Interviewer: How can an antibody grip a surface where greasy side chains, backbone groups and positive charges lie side by side? That is the problem on YajC, a preprotein translocase subunit from Bacillaceae.

The target sequence is: MVVIQYFDNTLLVLTQLVRQIPSVGDDIKIKGRKGKVISVTEMEGNIVRINVAFEKNHQKTIPLIR

The starting Fv is: VH: DVQLQQSGAELVRPGASVKLSCKASGYPFTIYPLHWVKQTPVHGLEWIGAISALPDYNAYSQKFKGKATKTADKSSSTAYMELRSLTSEDSAVYYCTIESLFDGTLEYWGQGTLVTVSS VL: DIVMTQSPKSMSMSVGERVTLSCKASENIDEALSWYQQKPEQSPKLLIYGASNRHTGVPDRFTGSGSATDFTLTLSSVQAEDLADYYCGQDSYQPYTFGAGTKLELK

In silico complex, binder last:
Amino acid sequence: MVVIQYFDNTLLVLTQLVRQIPSVGDDIKIKGRKGKVISVTEMEGNIVRINVAFEKNHQKTIPLIR
Amino acid sequence: DVQLQQSGAELVRPGASVKLSCKASGYPFTIYPLHWVKQTPVHGLEWIGAISALPDYNAYSQKFKGKATKTADKSSSTAYMELRSLTSEDSAVYYCTIESLFDGTLEYWGQGTLVTVSS
Amino acid sequence: DIVMTQSPKSMSMSVGERVTLSCKASENIDEALSWYQQKPEQSPKLLIYGASNRHTGVPDRFTGSGSATDFTLTLSSVQAEDLADYYCGQDSYQPYTFGAGTKLELK
Repeated sequence: MVVIQYFDNTLLVLTQLVRQIPSVGDDIKIKGRKGKVISVTEMEGNIVRINVAFEKNHQKTIPLIR
Repeated sequence: DVQLQQSGAELVRPGASVKLSCKASGYPFTIYPLHWVKQTPVHGLEWIGAISALPDYNAYSQKFKGKATKTADKSSSTAYMELRSLTSEDSAVYYCTIESLFDGTLEYWGQGTLVTVSS
Repeated sequence: DIVMTQSPKSMSMSVGERVTLSCKASENIDEALSWYQQKPEQSPKLLIYGASNRHTGVPDRFTGSGSATDFTLTLSSVQAEDLADYYCGQDSYQPYTFGAGTKLELK
């Protein structure tokens, strides 16, 4: 069992206990978001860090957050 | 059995600080993030931030930067959140919540700590 | 910040009725939406994650649907124990944000 830490750039998105580690180029879905694995880095203590390029959905939304 | 035990209710004066605690048991505290959430009738549920020891990760919602300071003690599996310069706007129930090990959902919630800032 | 807008604010129902609750996101959040139930004096309880996946132990009368910006929670036949406040929230784009809630009451 390995713990994966999934990152969107510098933001931690998911910490997950898994049996198998994704490979660079794999399509994945993390917390309902689609993305592609862009890097896999092994860390100490059976921890693996994975950077994900998350896909944009079918149209762009303009943020109006105040 | 995963359990989150939060510290007891606080009645505090404006301008003071308070430090809340959340003890996790039956959970790999060091490597999984713990989240804090504020609840008021007016604003509902508001995410304050998340903390984990590995990675050394301490994220805050912009709204709570300068108000809240999160720390963690790995040896006791206890997370802390200090709220400073208290005002009536800080009166709320504060929850700690932790992610499922397998899907990252906010599956486990503490019982909440009521903070009342009295005039 | 992504604003989550819930409607209605409250709803009065009889046992056995079908209920649909709405949650709208200000930006496309894909399927990164959870639904929570909260009863008086209790902590929130996870019902639905990833827009449509029931959390373990949640009765199948609860159905989540939607994607992108428009999401619904449907109760096919409301039971007395379902009377609570319901919140939607997104938990994939920081800061995580929640709707203001919908109160489900008995007529």

Designer: It has to cover nonpolar atoms without stranding polar ones away from water. The structures and binding effects here are all computed, not measured, and may be mistaken. Binder residues carry HC or LC, for heavy or light chain; the others are the target's. Numbering is sequential along each chain, and each trial edits the template, the best design so far.

Interviewer: Should I expect HC D103A + LC E31D + LC S92D to change binding?

Designer: Yes, much for the worse, by prediction. In the template, LC Glu31 forms a salt bridge with target Lys29, LC Ser92 lies against Arg33, and HC Asp103 grazes Leu14 and Lys31. The variant has no reliable placement, so no single edit can be blamed.

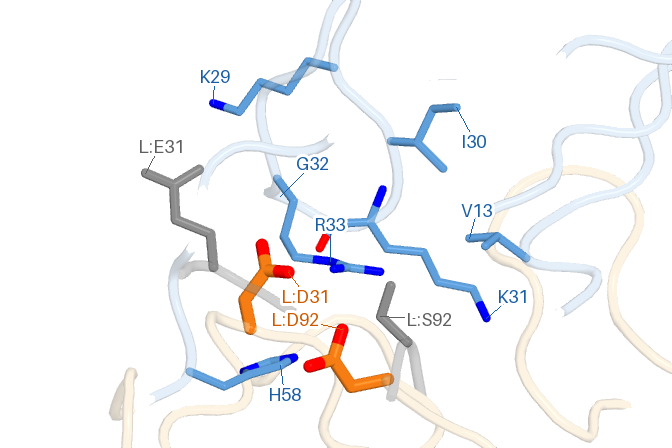
LC S92D + LC E31D near target Lys29, Gly32 and Arg33, with old side chains gray, new ones orange and target residues blue. Throughout, dashed lines are the polar contacts of just the one model drawn; the text counts only contacts that most of the models share.

Interviewer: Evaluate LC Y93F: better binder, worse, or equivalent?

Designer: Equivalent, as modelled, so the template stays. Removing the hydroxyl costs a hydrogen bond to target Arg33, but the ring still rests there. A new salt bridge between HC Glu99 and Lys31 may compensate.

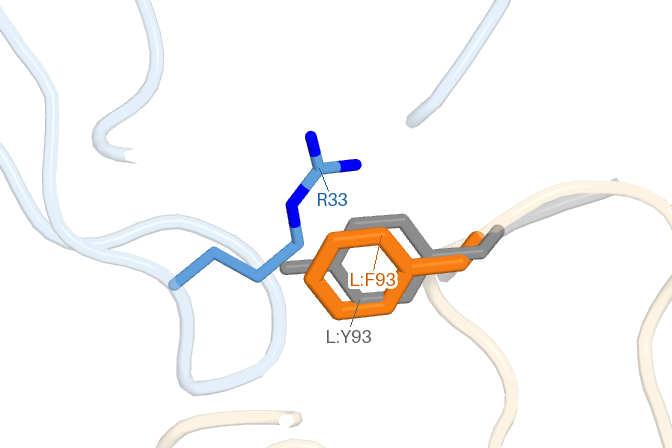
LC Y93F beside target Arg33.

Interviewer: After HC G104F, does the binder attach better?

Designer: No, it is predicted to attach far less well. HC Gly104 just reaches target Leu14 and Lys31, and with phenylalanine no convincing complex emerges. Probably the ring has no room, or the loop needs glycine's backbone freedom.

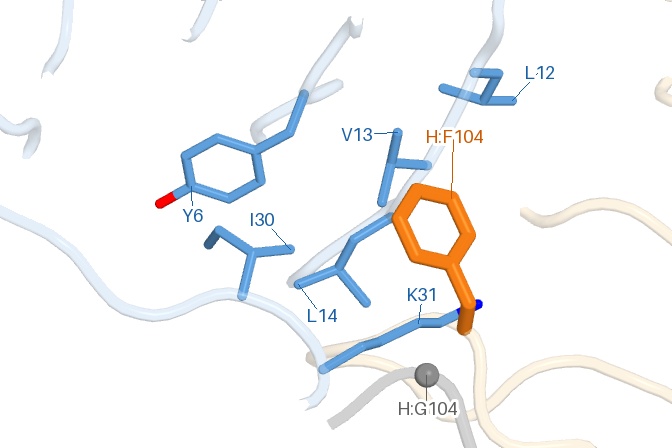
HC G104F laid onto the template's pose, near target Leu14, Ile30 and Lys31.

Interviewer: How does HC S100G stack up against the template?

Designer: Roughly level in predicted binding, and it is not kept. Serine and glycine both only brush target Thr15, suggesting that the hydroxyl contributes little.

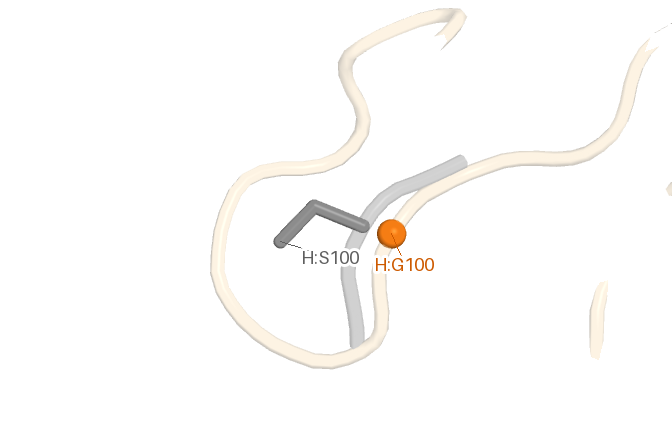
HC S100G, with no target residue close enough to draw.

Interviewer: Would LC Y93D be expected to raise or lower binding?

Designer: Lower it, the prediction says. LC Tyr93 lies against target Arg33 and hydrogen-bonds to it; aspartate merely skims His58. LC Ser92 also loses its packing on Arg33, while LC Asp91 trades a backbone hydrogen bond to Lys31 for a salt bridge. From this position, a ring seems to suit arginine better than an opposite charge does.

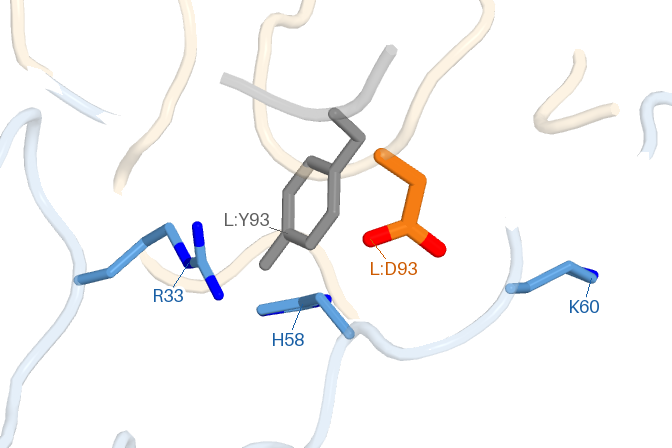
LC Y93D with target Arg33, His58 and Lys60.

Interviewer: Is HC G104Q + LC D30T a gain or a loss?

Designer: A large predicted loss. Both original residues touch the target lightly, LC Asp30 around Arg33 and Glu55, and the variant cannot be placed with confidence. Replacing HC Gly104 is again suspect, though this trial does not isolate it.

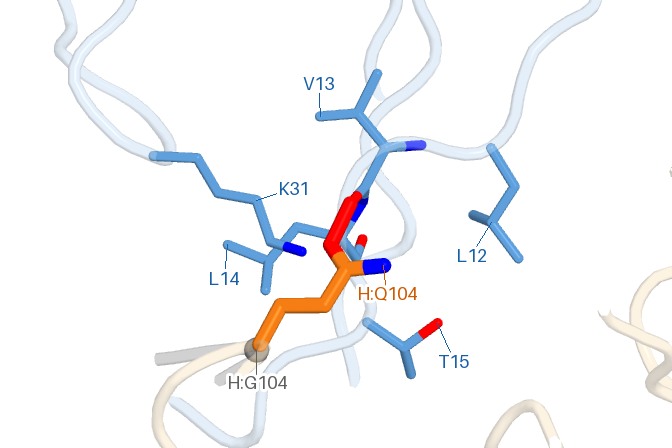
HC G104Q near target Leu14, Thr15 and Lys31.

Interviewer: Should I expect LC I29V + LC D30Y + LC A32G to leave binding intact, or change it?

Designer: Expect a change for the better; this becomes the template. LC Tyr30 settles against target Gly32 and Arg33, which aspartate hardly reaches. LC Val29 gains a faint touch on Lys31, and LC Gly32 retains one. LC Glu31 gains a backbone hydrogen bond with Lys31 but loses its Lys29 salt bridge, and LC Ser92 lets go of Arg33. The new ring may help, but the credit belongs to the set.

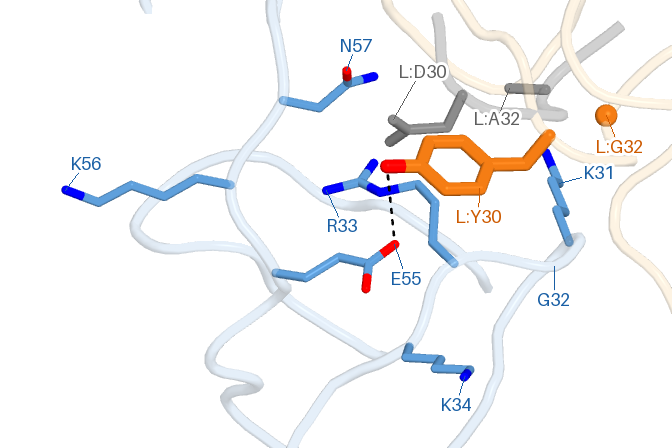
LC D30Y + LC A32G near target Lys31, Gly32, Arg33 and Glu55.

Interviewer: Evaluate HC L54A + HC F102Y: better, worse, or equivalent?

Designer: A worse binder, as computed. HC Leu54 covers target Ile47 and bonds through its backbone to Gln5; alanine scarcely meets either. HC Tyr102 keeps the backbone hydrogen bond to Gln16 but lacks phenylalanine's contact with Leu17. New packing elsewhere apparently cannot repay these losses.

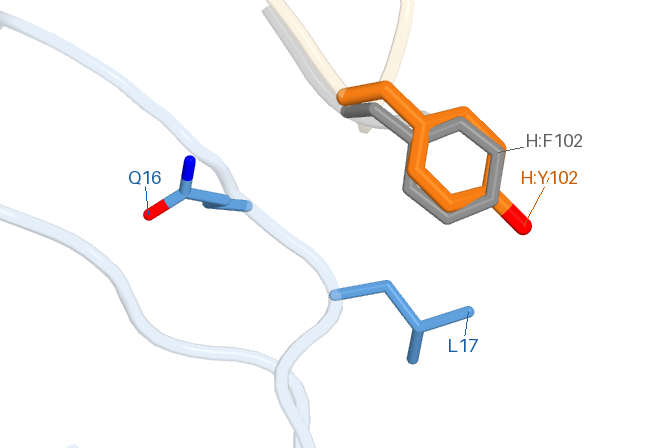
HC F102Y beside target Gln16 and Leu17.

Interviewer: After HC F102L + LC D91N, does it attach better?

Designer: No, less well, by prediction. HC Leu102 gives up both the Gln16 bond and the Leu17 packing, and neighbouring HC Leu101 loses its backbone pairing with Leu17. Neutral LC Asn91 still meets target Lys31, but without the salt bridge. Either edit could be responsible.

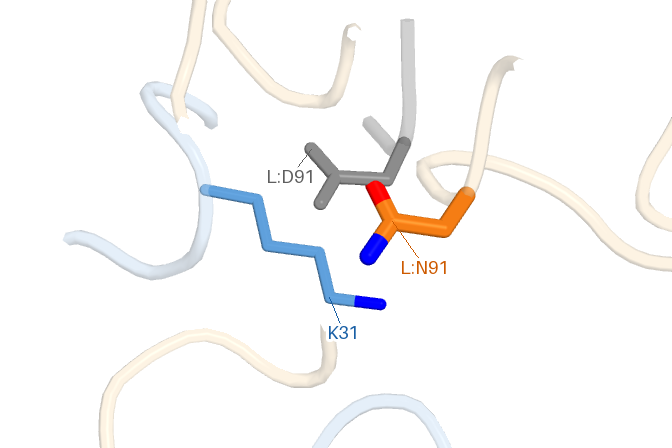
LC D91N beside target Lys31.

Interviewer: How does LC Q94R compare with the template?

Designer: Behind it in modelled binding. LC Gln94 rests on target Leu11, whereas arginine only grazes Leu12. HC Tyr32 also loses its packing against Val3, and HC Phe102 against Leu17. A long, charged side chain may fit poorly beside leucines.

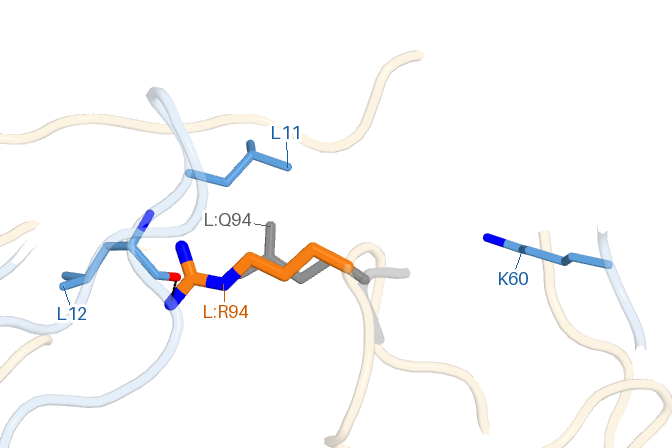
LC Q94R with target Leu11, Leu12 and Lys60.

Interviewer: Would HC I31E + HC F102S raise or lower binding?

Designer: It is expected to lower it sharply. HC Ile31 covers target Val3 and Ile47; glutamate meets Met1 instead. HC Ser102 keeps the Gln16 bond without the Leu17 contact, and the binder sits differently altogether. Making both nonpolar residues polar plausibly undermines the original fit.

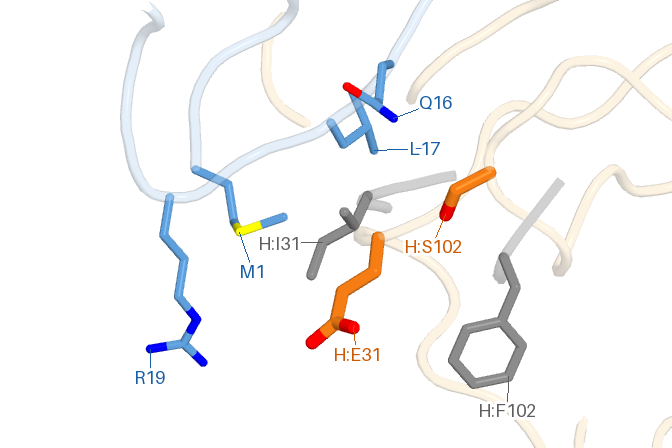
HC I31E + HC F102S near target Met1, Gln16 and Leu17, with the old binder laid onto the new pose.

Interviewer: Is HC S52V + HC F102R + LC Y93F a gain or a loss?

Designer: Seemingly a wash in predicted binding, so the template stays. HC Val52 newly brushes target Gln5 and Leu12, HC Arg102 keeps the Gln16 bond but not the Leu17 packing, and LC Phe93 stays on Arg33. The binder shifts, exchanging several contacts, so opposing effects may cancel.

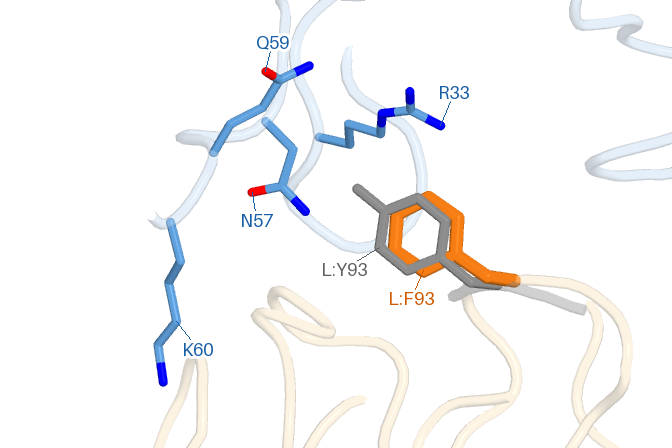
LC Y93F with target Arg33, Asn57, Gln59 and Lys60.

Interviewer: Should I expect LC Y93F alone to change this template's binding?

Designer: Yes, for the better, as modelled, and it is carried forward. Both rings lie on target Arg33, and LC Asp91 loses some packing on Lys31, so the contacts do not explain the gain. Unlike in the starting design, though, this tyrosine has no hydrogen bond to Arg33, so its hydroxyl may be cheaper to remove.

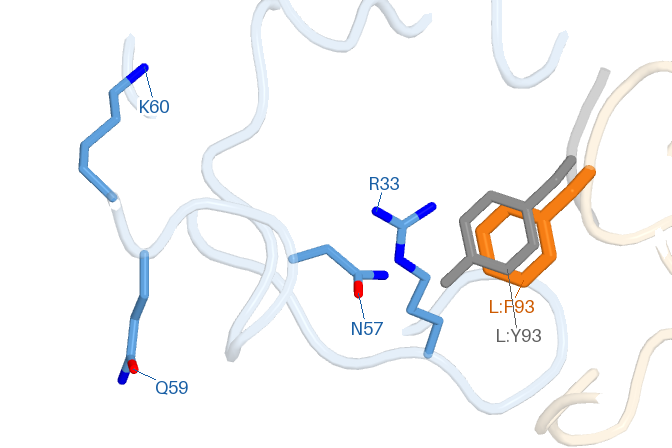
LC Y93F near target Arg33, Asn57 and Gln59.

Interviewer: Evaluate HC Y32T + LC S92I: better, worse, or equivalent?

Designer: A better binder by prediction, and the new template. LC Ser92 hardly reaches target Lys31, but isoleucine lies against both Lys31 and Arg33, whose hydrocarbon stems can suit a nonpolar partner. HC Thr32 abandons tyrosine's contacts with Val3, Thr15 and Leu17, and HC Phe102 loses its Leu17 packing. However, HC Pro33 and HC Leu101 now cover Thr15, and the HC Gly104 backbone bonds to Lys31. The edits' shares cannot be separated.

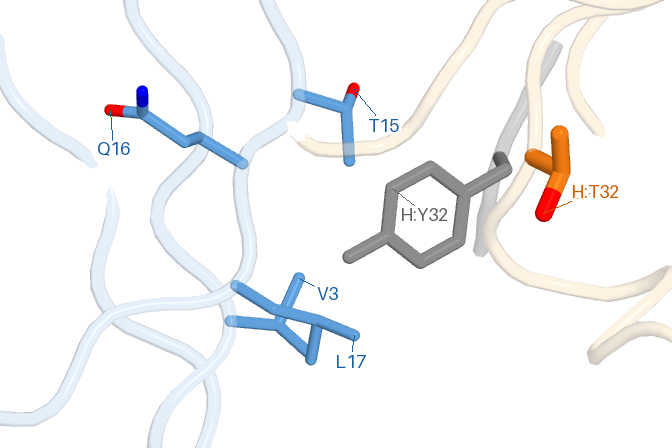
HC Y32T with target Val3, Thr15, Gln16 and Leu17.

Interviewer: After LC I92F, does it attach better?

Designer: No, it is predicted to attach less well. Phenylalanine keeps isoleucine's partners and adds target Val13, Ile30 and Phe54. But LC Tyr30 loses a hydrogen bond to Glu55, and HC Leu101 its packing on Leu17. The extra bulk may disturb the wider fit.

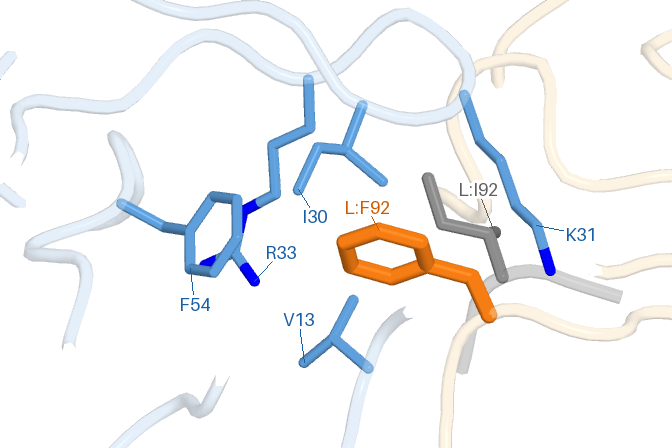
LC I92F among target Val13, Ile30, Lys31, Arg33 and Phe54.

Interviewer: How does LC D91R stack up against the template?

Designer: Far behind it in computed binding. The backbone hydrogen bond to target Lys31 survives, but the salt bridge gives way to neighbouring positive charges, which probably repel. HC Gly104 also loses its bond to Lys31, and LC Tyr30 its hold on Glu55.

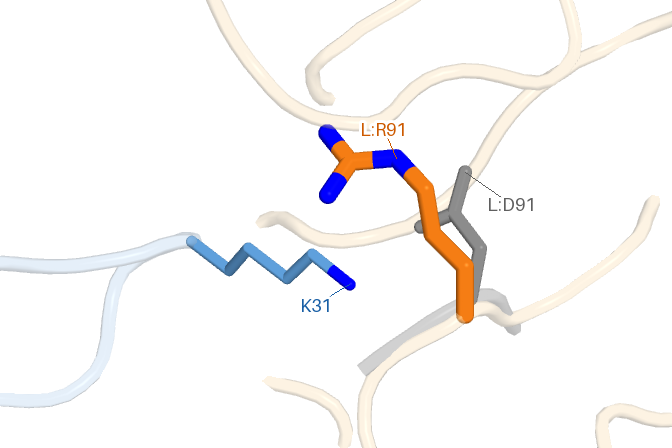
LC D91R beside target Lys31.

Interviewer: Which design comes out best overall?

Designer: The one carrying HC Y32T with LC I29V + D30Y + A32G + S92I + Y93F. It is predicted to bind far better than the start, with a confidently modelled interface.

Its sequence is: VH: DVQLQQSGAELVRPGASVKLSCKASGYPFTITPLHWVKQTPVHGLEWIGAISALPDYNAYSQKFKGKATKTADKSSSTAYMELRSLTSEDSAVYYCTIESLFDGTLEYWGQGTLVTVSS VL: DIVMTQSPKSMSMSVGERVTLSCKASENVYEGLSWYQQKPEQSPKLLIYGASNRHTGVPDRFTGSGSATDFTLTLSSVQAEDLADYYCGQDIFQPYTFGAGTKLELK

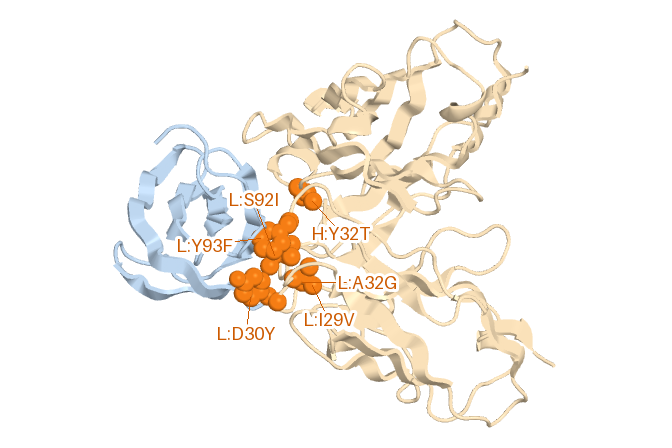
The whole final complex, target pale blue and binder pale orange, with side chains that differ from the start as orange spheres.

Interviewer: What does this target want from a binder?

Designer: Around target Lys31 and Arg33, the predictions favor a well-placed negative charge with uncharged packing beside it: LC Asp91 for the salt bridge, rings at LC Tyr30 and LC Phe93, and branched LC Ile92. The support for LC Tyr30 and LC Ile92 comes largely from combined edits.

Along the target's strands, they favor nonpolar cover: HC Ile31 on Val3, HC Leu54 on Ile47, HC Pro55 and HC Tyr57 around Leu12, and HC Pro33 and HC Leu101 on Thr15. The backbones of HC Leu101, HC Phe102 and HC Gly104 supply hydrogen bonds to Leu17, Gln16 and Lys31.

They disfavor enlarging HC Gly104, arginine at LC 91 or LC 94, aspartate at LC 93, and phenylalanine at LC 92, even though that ring touches more of the target.